# Substitutions in an antibody Fv against the caspase-10 DED

The target was a death effector domain (DED) of human caspase-10.

Target sequence: SFREKLLIIDSNLGVQDVENLKFLCIGLVPNKKLEKSSSASDVFEHLLAEDLLSEEDPFFLAELLYIIRQKKLLQHLNC

Starting Fv, numbered sequentially along each chain: VH: QVQLVQSGAEVKKPGASVKVSCKAFGYTFLDYNIHWVRQAPGQGLEWVGWIYPAFGKTKYAQKFQGRVTMTRDTSISTAYMELSRLRSDDTAVYYCARIDPEGGGDILAVWGQGTMVTVSS VL: DIQMTQSPSSVSASVGDRVTIACRASQDIDDGLNWYQQRPGKAPQLLIYAASRLHSGVPSRFSGSGSGTDFTLTINSLQPEDFATYYCQQTYVSNTTFGGGTKLEIK

Here is the predicted structure of the unmutated complex.
């Protein structure tokens, strides 16, 4: 499932990767929600809730992963 | 020094389109979302949407879905809002506003001067 | 969308008065609320963010309080420049919304 693919991506991201993702989401996800996020999955949940991520539209997440130099993880997304 | 300068007033007929520009000065254009907010004469503030210039990602208020398009030209640090199929109740001052690092991106601290768009038959 | 209701729609007051303005959200928005001041013919200016935090350069006579659904802006010792319209804005979700405004007029 799409959520299983997001969990796989999360499992391949370290602490610095999560901090980089949170930085890129400033202005896209409300600040308090970002501050409370400790994993990539927390960030993904906020992107899903904000309609910035879905199975049909994973391209924004793909751009974020590319920017944080995680190109190999794009294989898990339909793009 | 940080400022947003908007294009001049526009008069349009119903059914036409309008494109308002918002040129950024004094900061790195790519780093900060630009929001668009309108205000009809004598009325309150109404959020239209935002654009994230680095990616061109947008989000629009439900009311404007299908009629609004926000774009940018990164080479001249300019954001655009285009509203189509205009009607008389689209008459308003249209503001652009930038998010600010204070408050972690949740606040609109820098505003353009506003662009009056008048739609009349 | 999250609905923001301001009250009163207008208020008359004198210089030196203490004024309170209310804003209510249609759902729990935690402390995700900003207050703006708008003088006639001017763009809005931020006063308060995160319900109670004063924006840089804003006079201390302005204060904000509340969380959840009910929020208040207080202006202590009203000054002539404070006669303006005030708007709340929820920032709990990225699809932000504004209240209808409260016009503060000189008595």
């Amino acid at each position: 499932s799409f959520r299983e693919k997001l969990l796989i991506i999360d499992s391949n991201l370290g602490v610095q990767d999560v901090e980089n993702l949170k930085f890129l989401c400033i202005g896209l996800v409300p600040n308090k929600k970002l501050e409370k996020s400790s994993s990539a999955s927390d960030v993904f949940e906020h992107l899903l809730a904000e309609d910035l991520l879905s199975e049909e539209d994973p391209f924004f997440l793909a751009e974020l992963l590319y920017i944080i130099r995680q190109k190999k993880l794009l294989q898990h997304l339909n793009c | 020094q940080v400022q947003l300068v908007q294009s001049g007033a526009e008069v349009k007929k119903p059914g036409a389109s309008v494109k308002v520009s918002c040129k950024a000065f004094g900061y790195t254009f790519l780093d900060y979302n630009i929001h668009w907010v309108r205000q009809a004469p004598g009325q309150g503030l109404e959020w239209v949407g935002w654009i994230y210039p680095a990616f061109g990602k947008t989000k629009y208020a439900q009311k404007f879905q299908g009629r609004v398009t926000m774009t940018r030209d990164t080479s001249i640090s300019t954001a655009y809002m285009e509203l189509s199929r205009l009607r008389s109740d689209d008459t308003a001052v249209y503001y652009c506003a930038r998010i600010d690092p204070e408050g972690g991106g949740d606040i609109l601290a820098v505003w353009g001067q506003g662009t009056m768009v008048t739609v009349s038959s | 969308d999250i609905q923001m209701t301001q009250s009163p729609s207008s208020v008359s007051a004198s210089v030196g008065d203490r004024v309170t303005i209310a804003c209510r959200a249609s759902q729990d928005i935690d402390d995700g609320l900003n207050w703006y001041q708008q003088r006639p013919g001017k763009a809005p200016q931020l006063l308060i963010y995160a319900a109670s935090r004063l924006h840089s350069g804003v006079p201390s006579r302005f204060s904000g309080s509340g969380s959840g659904t009910d929020f208040t802006l207080t202006i202590n010792s009203l000054q002539p420049e404070d006669f303006a319209t005030y708007y709340c804005q929820q920032t709990y979700v990225s699809n932000t919304t504004f209240g209808g405004g409260t016009k503060l007029e000189i008595k």

All structures and binding outcomes here were predicted by computation, and none was measured in an assay.

## The H3, L3 and H2 loops

The first trial combined I to Q at heavy-chain position 99, E to L at heavy-chain position 102, and N to R at light-chain position 95. I99 had grazed target G27, N95 had grazed target E50, and E102 had no consistent partner. After these substitutions, the binder was predicted to bind tighter, and all three were carried forward. Q99 and R95 stayed marginal, but the L102 backbone hydrogen-bonded to target N31. Heavy-chain P101 also settled against N31, the heavy-chain G104 backbone bonded to target E35, and heavy-chain D106 left target P30. H3 may have seated better, though no single substitution could be credited.

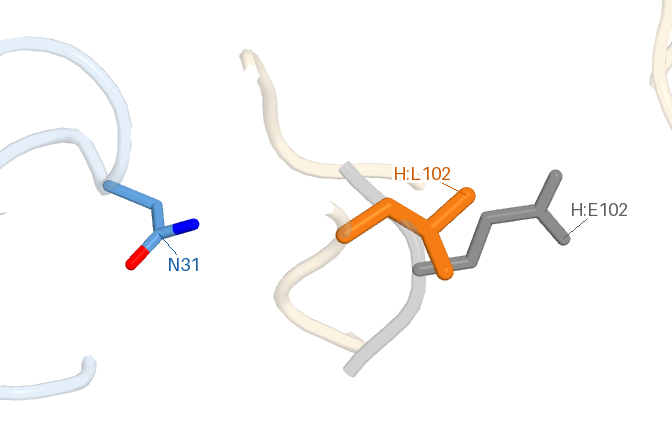
E to L at heavy-chain 102 near target N31, with the old binder laid onto the new pose, the old side chain gray, the new one orange and the target blue. Only one of the repeated predictions is pictured each time, with dashes for its possible hydrogen bonds; the text follows the consensus of the predictions, so the two can differ.

The next trial put Y to K at heavy-chain position 52, in H2. The tyrosine had rested against target L28 and hydrogen-bonded to the backbone of target L24 and I26. On this prediction, lysine made binding stronger, and it was kept. K52 retained the L28 contact and the I26 bond, and heavy-chain F55 now reached L24, although the bonds from heavy-chain L102 and G104 lapsed. The slimmer side chain may have let F55 settle more fully.

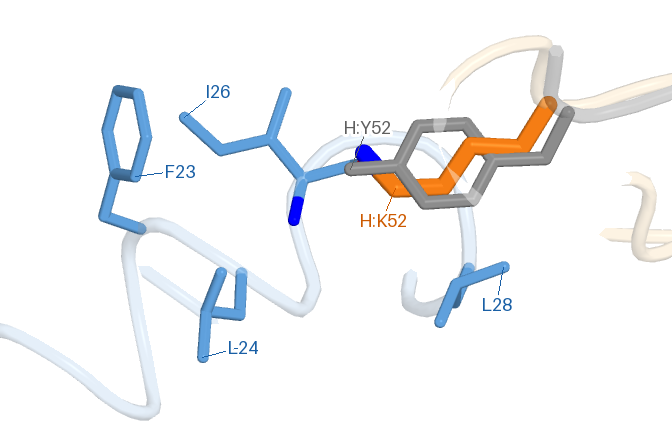
Y to K at heavy-chain 52, with target F23, L24, I26 and L28.

Then came P to H at heavy-chain position 101, G to L at heavy-chain position 104, and D to Y at light-chain position 31, in L1. P101 had touched target N31 and bonded to it through its backbone, G104 had skimmed target N31, K32 and E35, and D31 had formed a salt bridge with K32. The target was expected to be bound far worse than by the best design so far, and the set was dropped. No reliable pose emerged. Crowding in H3 and loss of the charge pair were both plausible causes.

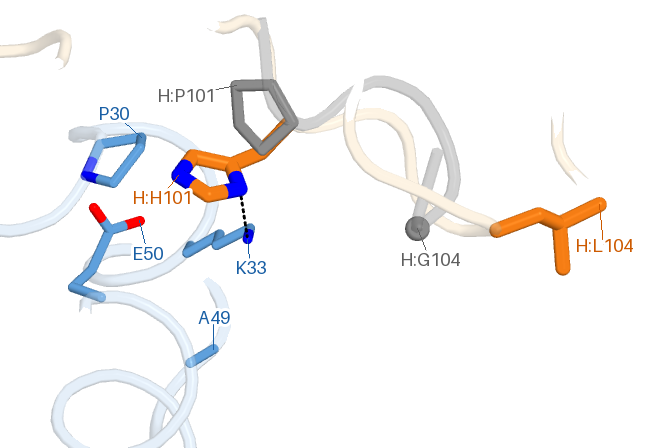
P to H at heavy-chain 101 and G to L at 104, with the old binder laid onto the new pose and target P30, K33, A49 and E50.

In L3, V to S at light-chain position 93 replaced a residue lightly touching target P30, K33 and E50. The predicted binding outlook was negative, so valine stayed. Serine still brushed P30 and E50, but heavy-chain K59 lost its salt bridge to E50, and heavy-chain F55 lost target E63. Valine may have helped position its neighbors.

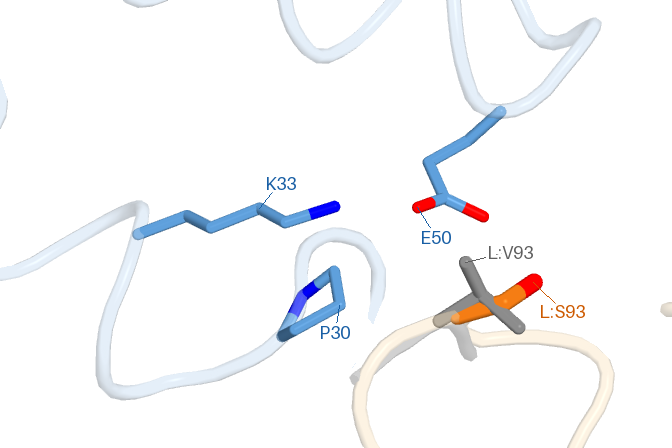
V to S at light-chain 93, with target P30, K33 and E50.

## H2 and the patch around target F60

F to L at heavy-chain position 55 removed a ring that had lain across target L24 and the helical residues F60, E63, L64 and I67. With leucine, the hold on the target was expected to weaken greatly, and the substitution was discarded. The complex could not be placed with confidence, so contacts offered no explanation.

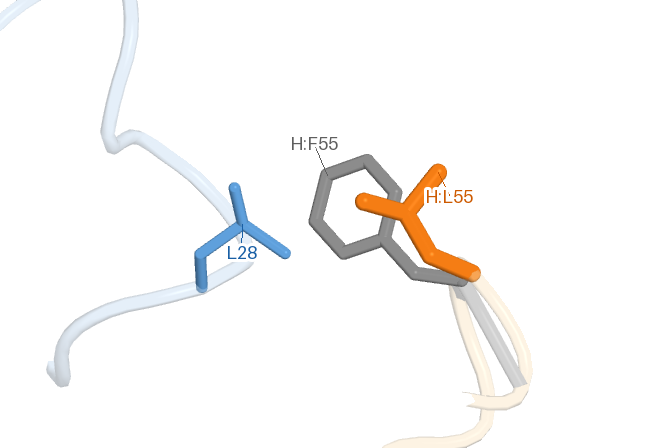
F to L at heavy-chain 55 near target L28, with the old binder laid onto the new pose.

F to M at heavy-chain position 55 replaced the same ring. After this substitution, the binder was predicted to bind about as before, and phenylalanine was retained. Methionine kept target L24, F60 and L64, while the backbone bonds from heavy-chain L102 and G104 returned. Its long, flexible, nonpolar side chain could probably reach the middle of the patch, which the shorter, branched leucine might not.

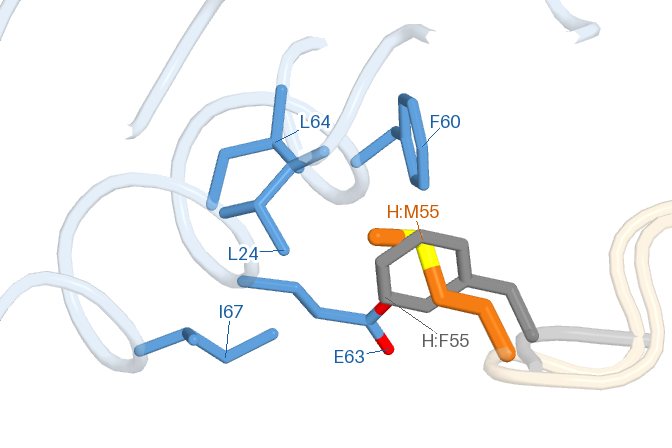
F to M at heavy-chain 55, with target L24, F60, E63, L64 and I67.

A combined heavy-chain trial made N to S at position 33 in H1, F to L at position 55, and K to V at position 57. N33 had leaned on target G27 and bonded to its backbone, F55 had covered its patch, and K57 had lain against target L28 and F60. The calculation made binding much weaker, and none was kept. S33 preserved the hydrogen bond and V57 both contacts, but L55 held only F60, and heavy-chain K59 lost its salt bridge. Leucine was the main suspect, given its result alone, but the others may have contributed.

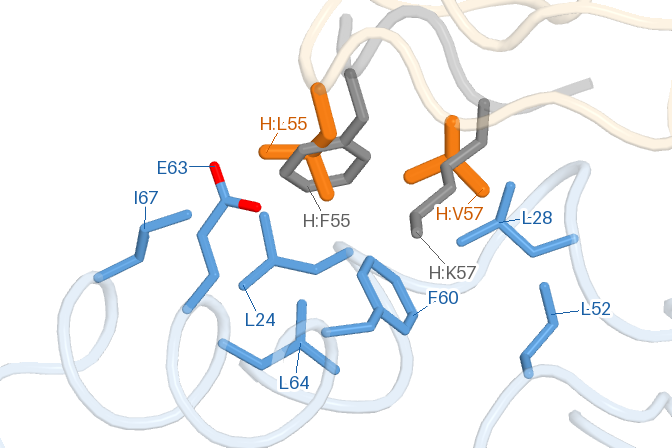
F to L at heavy-chain 55 and K to V at 57, with target L24, L28, L52, F60, E63, L64 and I67.

K to L at heavy-chain position 57 changed only that lysine beside target L28 and F60. The target was predicted to be bound slightly better than by the best design so far, and leucine was carried forward. It kept both contacts and added target L52, and the heavy-chain L102 and G104 backbone bonds re-formed. These nonpolar neighbors probably suited leucine a little better than a charged side chain.

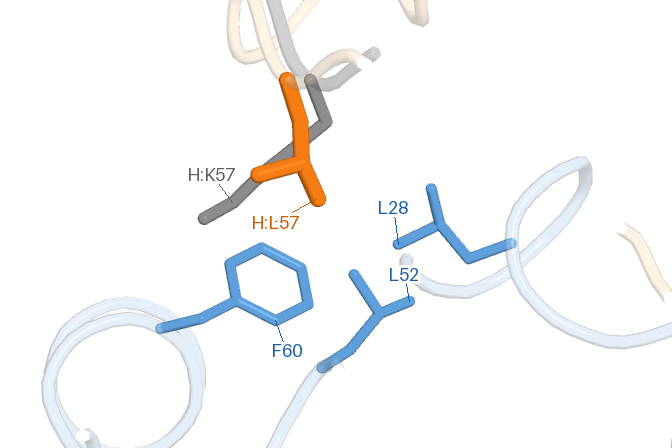
K to L at heavy-chain 57, with target L28, L52 and F60.

## H3 and H2 along the target's loop and helices

G to S at heavy-chain position 105 altered an H3 residue in faint contact with target N31 and K32. The computed binding outlook was neutral, and glycine stayed. The S105 backbone bonded to N31 as heavy-chain L102 let go of it, and light-chain R95 gained a salt bridge with target D51. This looked like an exchange of polar contacts with little net benefit.

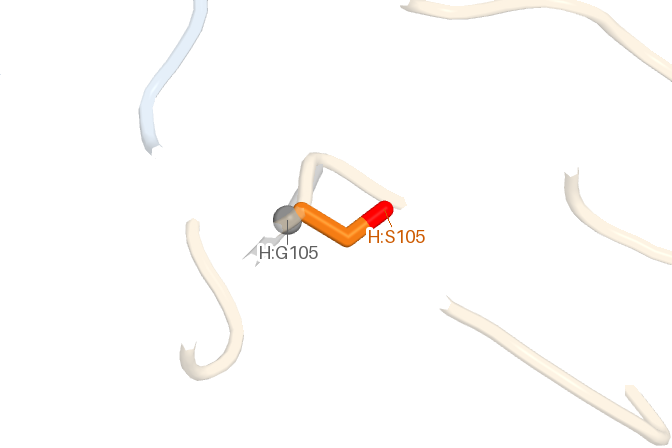
G to S at heavy-chain 105, with no target residue near enough to draw.

W to M at heavy-chain position 50 took away an H2 ring resting on target L28. With methionine, binding was expected to weaken, so tryptophan was kept. M50 only skimmed target G27 and L28, and new contacts from heavy-chain K59 to target E50 and L52 did not compensate. The broad indole probably filled space that methionine could not.

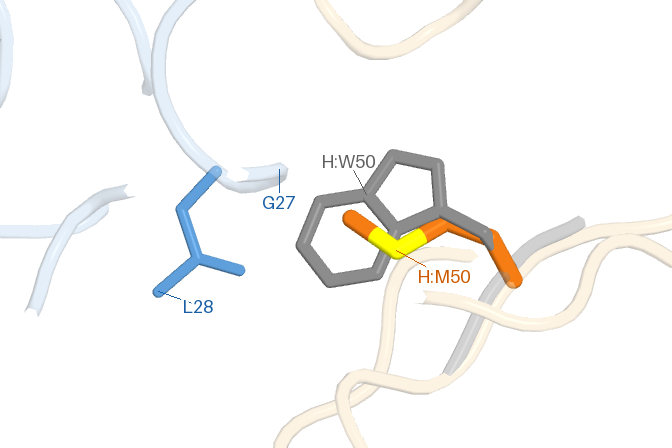
W to M at heavy-chain 50, with target G27 and L28.

F to L at heavy-chain position 55 was tried again, now alongside L57, where the ring had still spanned target L24, F60, E63, L64 and I67. Afterward, the binder was predicted to bind more loosely, and phenylalanine remained. Leucine touched only F60, although heavy-chain K52 gained a bond to the L24 backbone. The penalty was milder in this background, but again suggested that leucine lacked the reach.

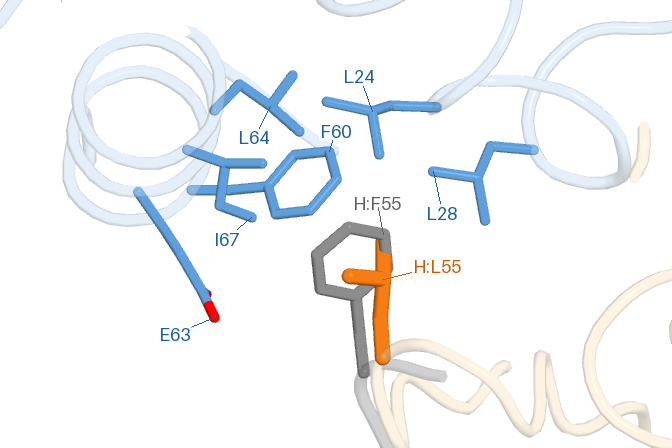
F to L at heavy-chain 55, with target L24, L28, F60, E63, L64 and I67.

G to L at heavy-chain position 103 added a side chain where H3 had just brushed target N31 and E35. By this prediction, binding became much weaker, and glycine stayed. Leucine found no lasting partner. Heavy-chain L102 and G104 lost their backbone bonds, while heavy-chain P101 and D106 picked up target I26 and P30, respectively. The loop apparently shifted, perhaps because its turn needed the backbone freedom of glycine.

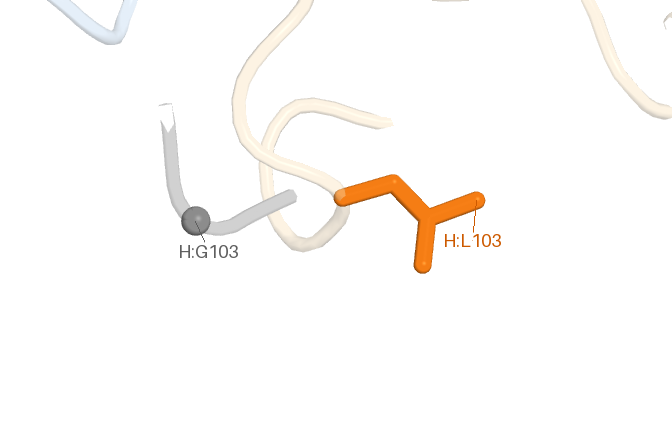
G to L at heavy-chain 103, with the old binder laid onto the new pose and no target residue near enough to draw.

Next door, L to H at heavy-chain position 102 changed a residue whose backbone had bonded to target N31. The target was expected to be bound less well than by the best design so far, so leucine was retained. Histidine kept that bond, but heavy-chain G104 lost its bond to target E35, and heavy-chain P101 met target I26. The side chain may have acted indirectly, through the set of the loop.

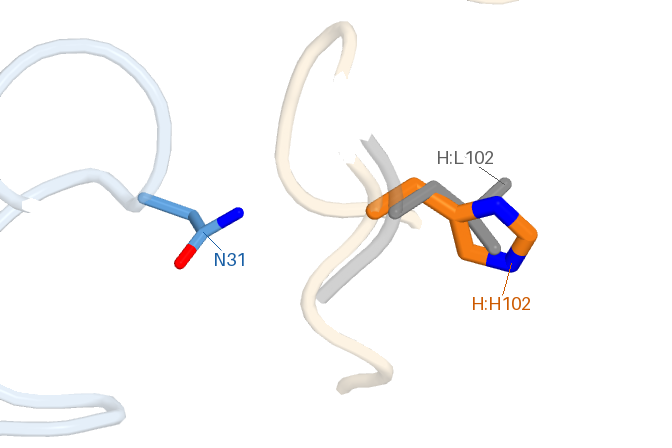
L to H at heavy-chain 102, with target N31.

## Around target E50

Another trial joined F to Y at heavy-chain position 55, K to Y at heavy-chain position 59, and R to H at light-chain position 95. F55 had covered the patch around target F60, K59 had held target E50 by a salt bridge and a bond to its backbone, and R95 had grazed E50. The predicted binding outlook was strongly negative, and all three were rejected. Without a dependable pose, the cause remained open. A hydroxyl in the nonpolar patch or less positive charge near E50 could each have hurt.

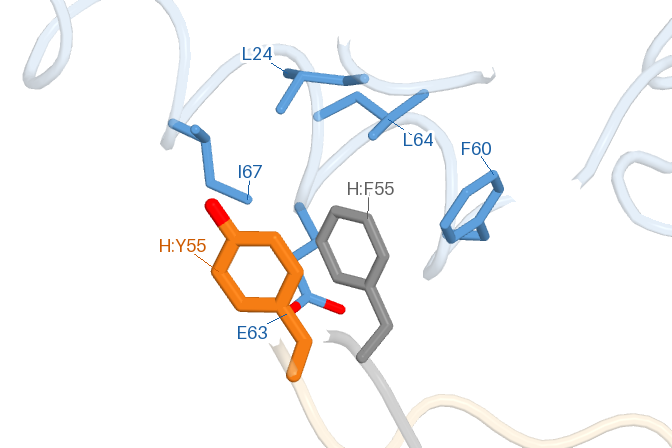
F to Y at heavy-chain 55, with target L24, F60, E63, L64 and I67.

S to R at light-chain position 94 replaced a serine that had bonded to target E50 through both side chain and backbone. With arginine, the grip on the target was predicted to weaken sharply, and serine stayed. R94 kept the backbone bond, spread over target L28, V29, P30 and E50, and bonded to the target G27 backbone. However, the heavy chain lost the K59 salt bridge and the L102 and G104 bonds. The bulky residue seemed to win its own contacts by displacing more useful ones.

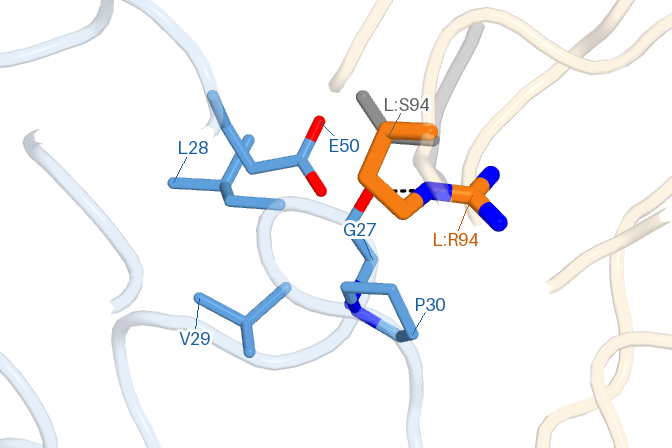
S to R at light-chain 94, with target G27, L28, V29, P30 and E50.

## The tips of H3 and H2

L to P at heavy-chain position 102 returned to the residue bonded through its backbone to target N31. As modelled, proline made binding much weaker, and it was not kept. The N31 bond survived, but heavy-chain G104 lost target E35, heavy-chain F55 lost target L24, and the heavy-chain K59 salt bridge broke. Despite a few contacts gained elsewhere, proline's constrained backbone probably reshaped H3 and disturbed the wider fit.

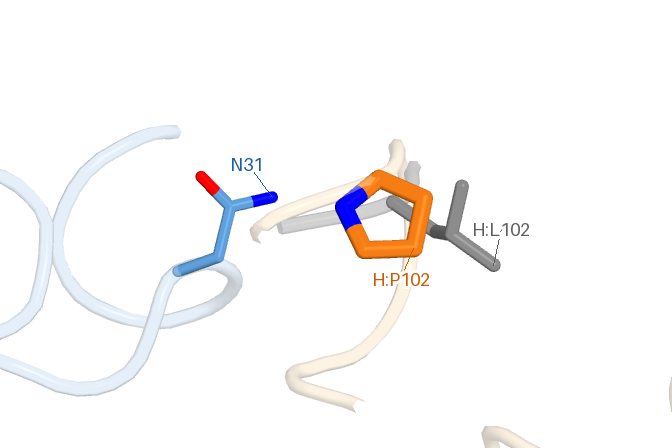
L to P at heavy-chain 102, with target N31.

F to R at heavy-chain position 55 put a charge where the ring had met target L24, F60, E63, L64 and I67. After this substitution, the binder was predicted to bind far more loosely, and phenylalanine stayed. Arginine made only a salt bridge with E63. The heavy-chain L102 and G104 bonds disappeared, and light-chain D30 switched from target K32 to K36. A charge pair apparently could not replace the buried nonpolar surface.

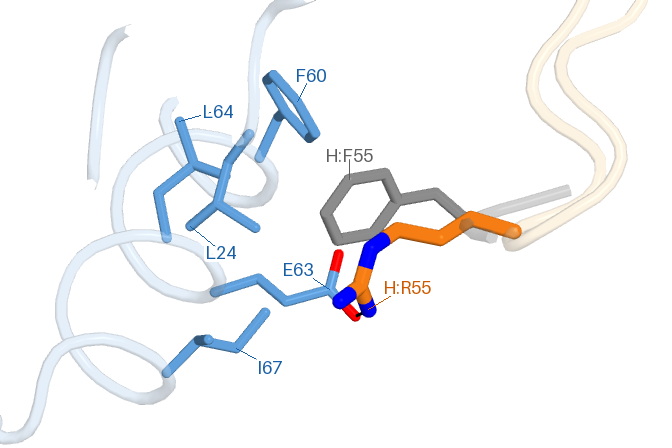
F to R at heavy-chain 55, with target L24, F60, E63, L64 and I67.

## The whole interface

The best design overall carried heavy-chain K52, L57, Q99 and L102, with light-chain R95. It was predicted to bind far better than the start, and its interface was modelled with confidence.

Final Fv: VH: QVQLVQSGAEVKKPGASVKVSCKAFGYTFLDYNIHWVRQAPGQGLEWVGWIKPAFGLTKYAQKFQGRVTMTRDTSISTAYMELSRLRSDDTAVYYCARQDPLGGGDILAVWGQGTMVTVSS VL: DIQMTQSPSSVSASVGDRVTIACRASQDIDDGLNWYQQRPGKAPQLLIYAASRLHSGVPSRFSGSGSGTDFTLTINSLQPEDFATYYCQQTYVSRTTFGGGTKLEIK

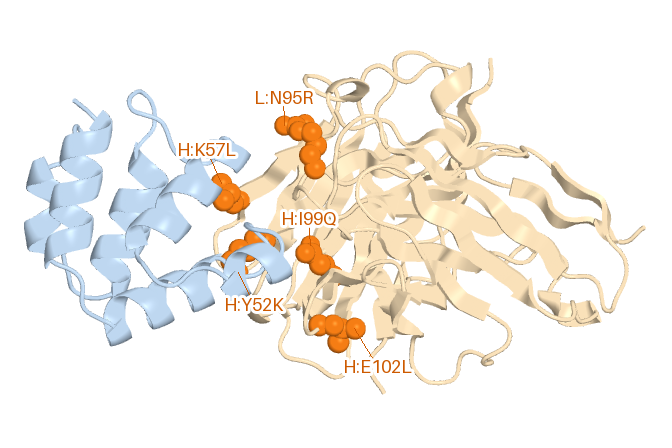
The final complex, with the target pale blue, the binder pale orange and side chains that differ from the start as orange spheres.

The predictions favored nonpolar coverage by H2. On the heavy chain, that meant tryptophan at 50 against target L28, phenylalanine or methionine at 55 on the patch around target F60, and, by a small margin, leucine at 57. Lysine was preferred to tyrosine at heavy-chain 52, where it bonded to the target I26 backbone, while heavy-chain N33 bonded to the adjacent G27.

H3 met target N31 and E35 largely through its backbone, and fared best with heavy-chain L102 and G103, while 105 tolerated serine. The favored design also paired light-chain D30 and D31 with target K32, light-chain Y92 with target K33, heavy-chain D106 with target N31, and heavy-chain K59 with target E50, though none of these was varied alone. Near E50, the light chain did best with valine at 93 and a small, hydrogen-bonding serine at 94.

The predictions argued against leucine or arginine at heavy-chain 55, methionine at 50, histidine or proline at 102, and bulk at 103. They also disfavored arginine at light-chain 94, where added local contacts came with losses across the rest of the interface.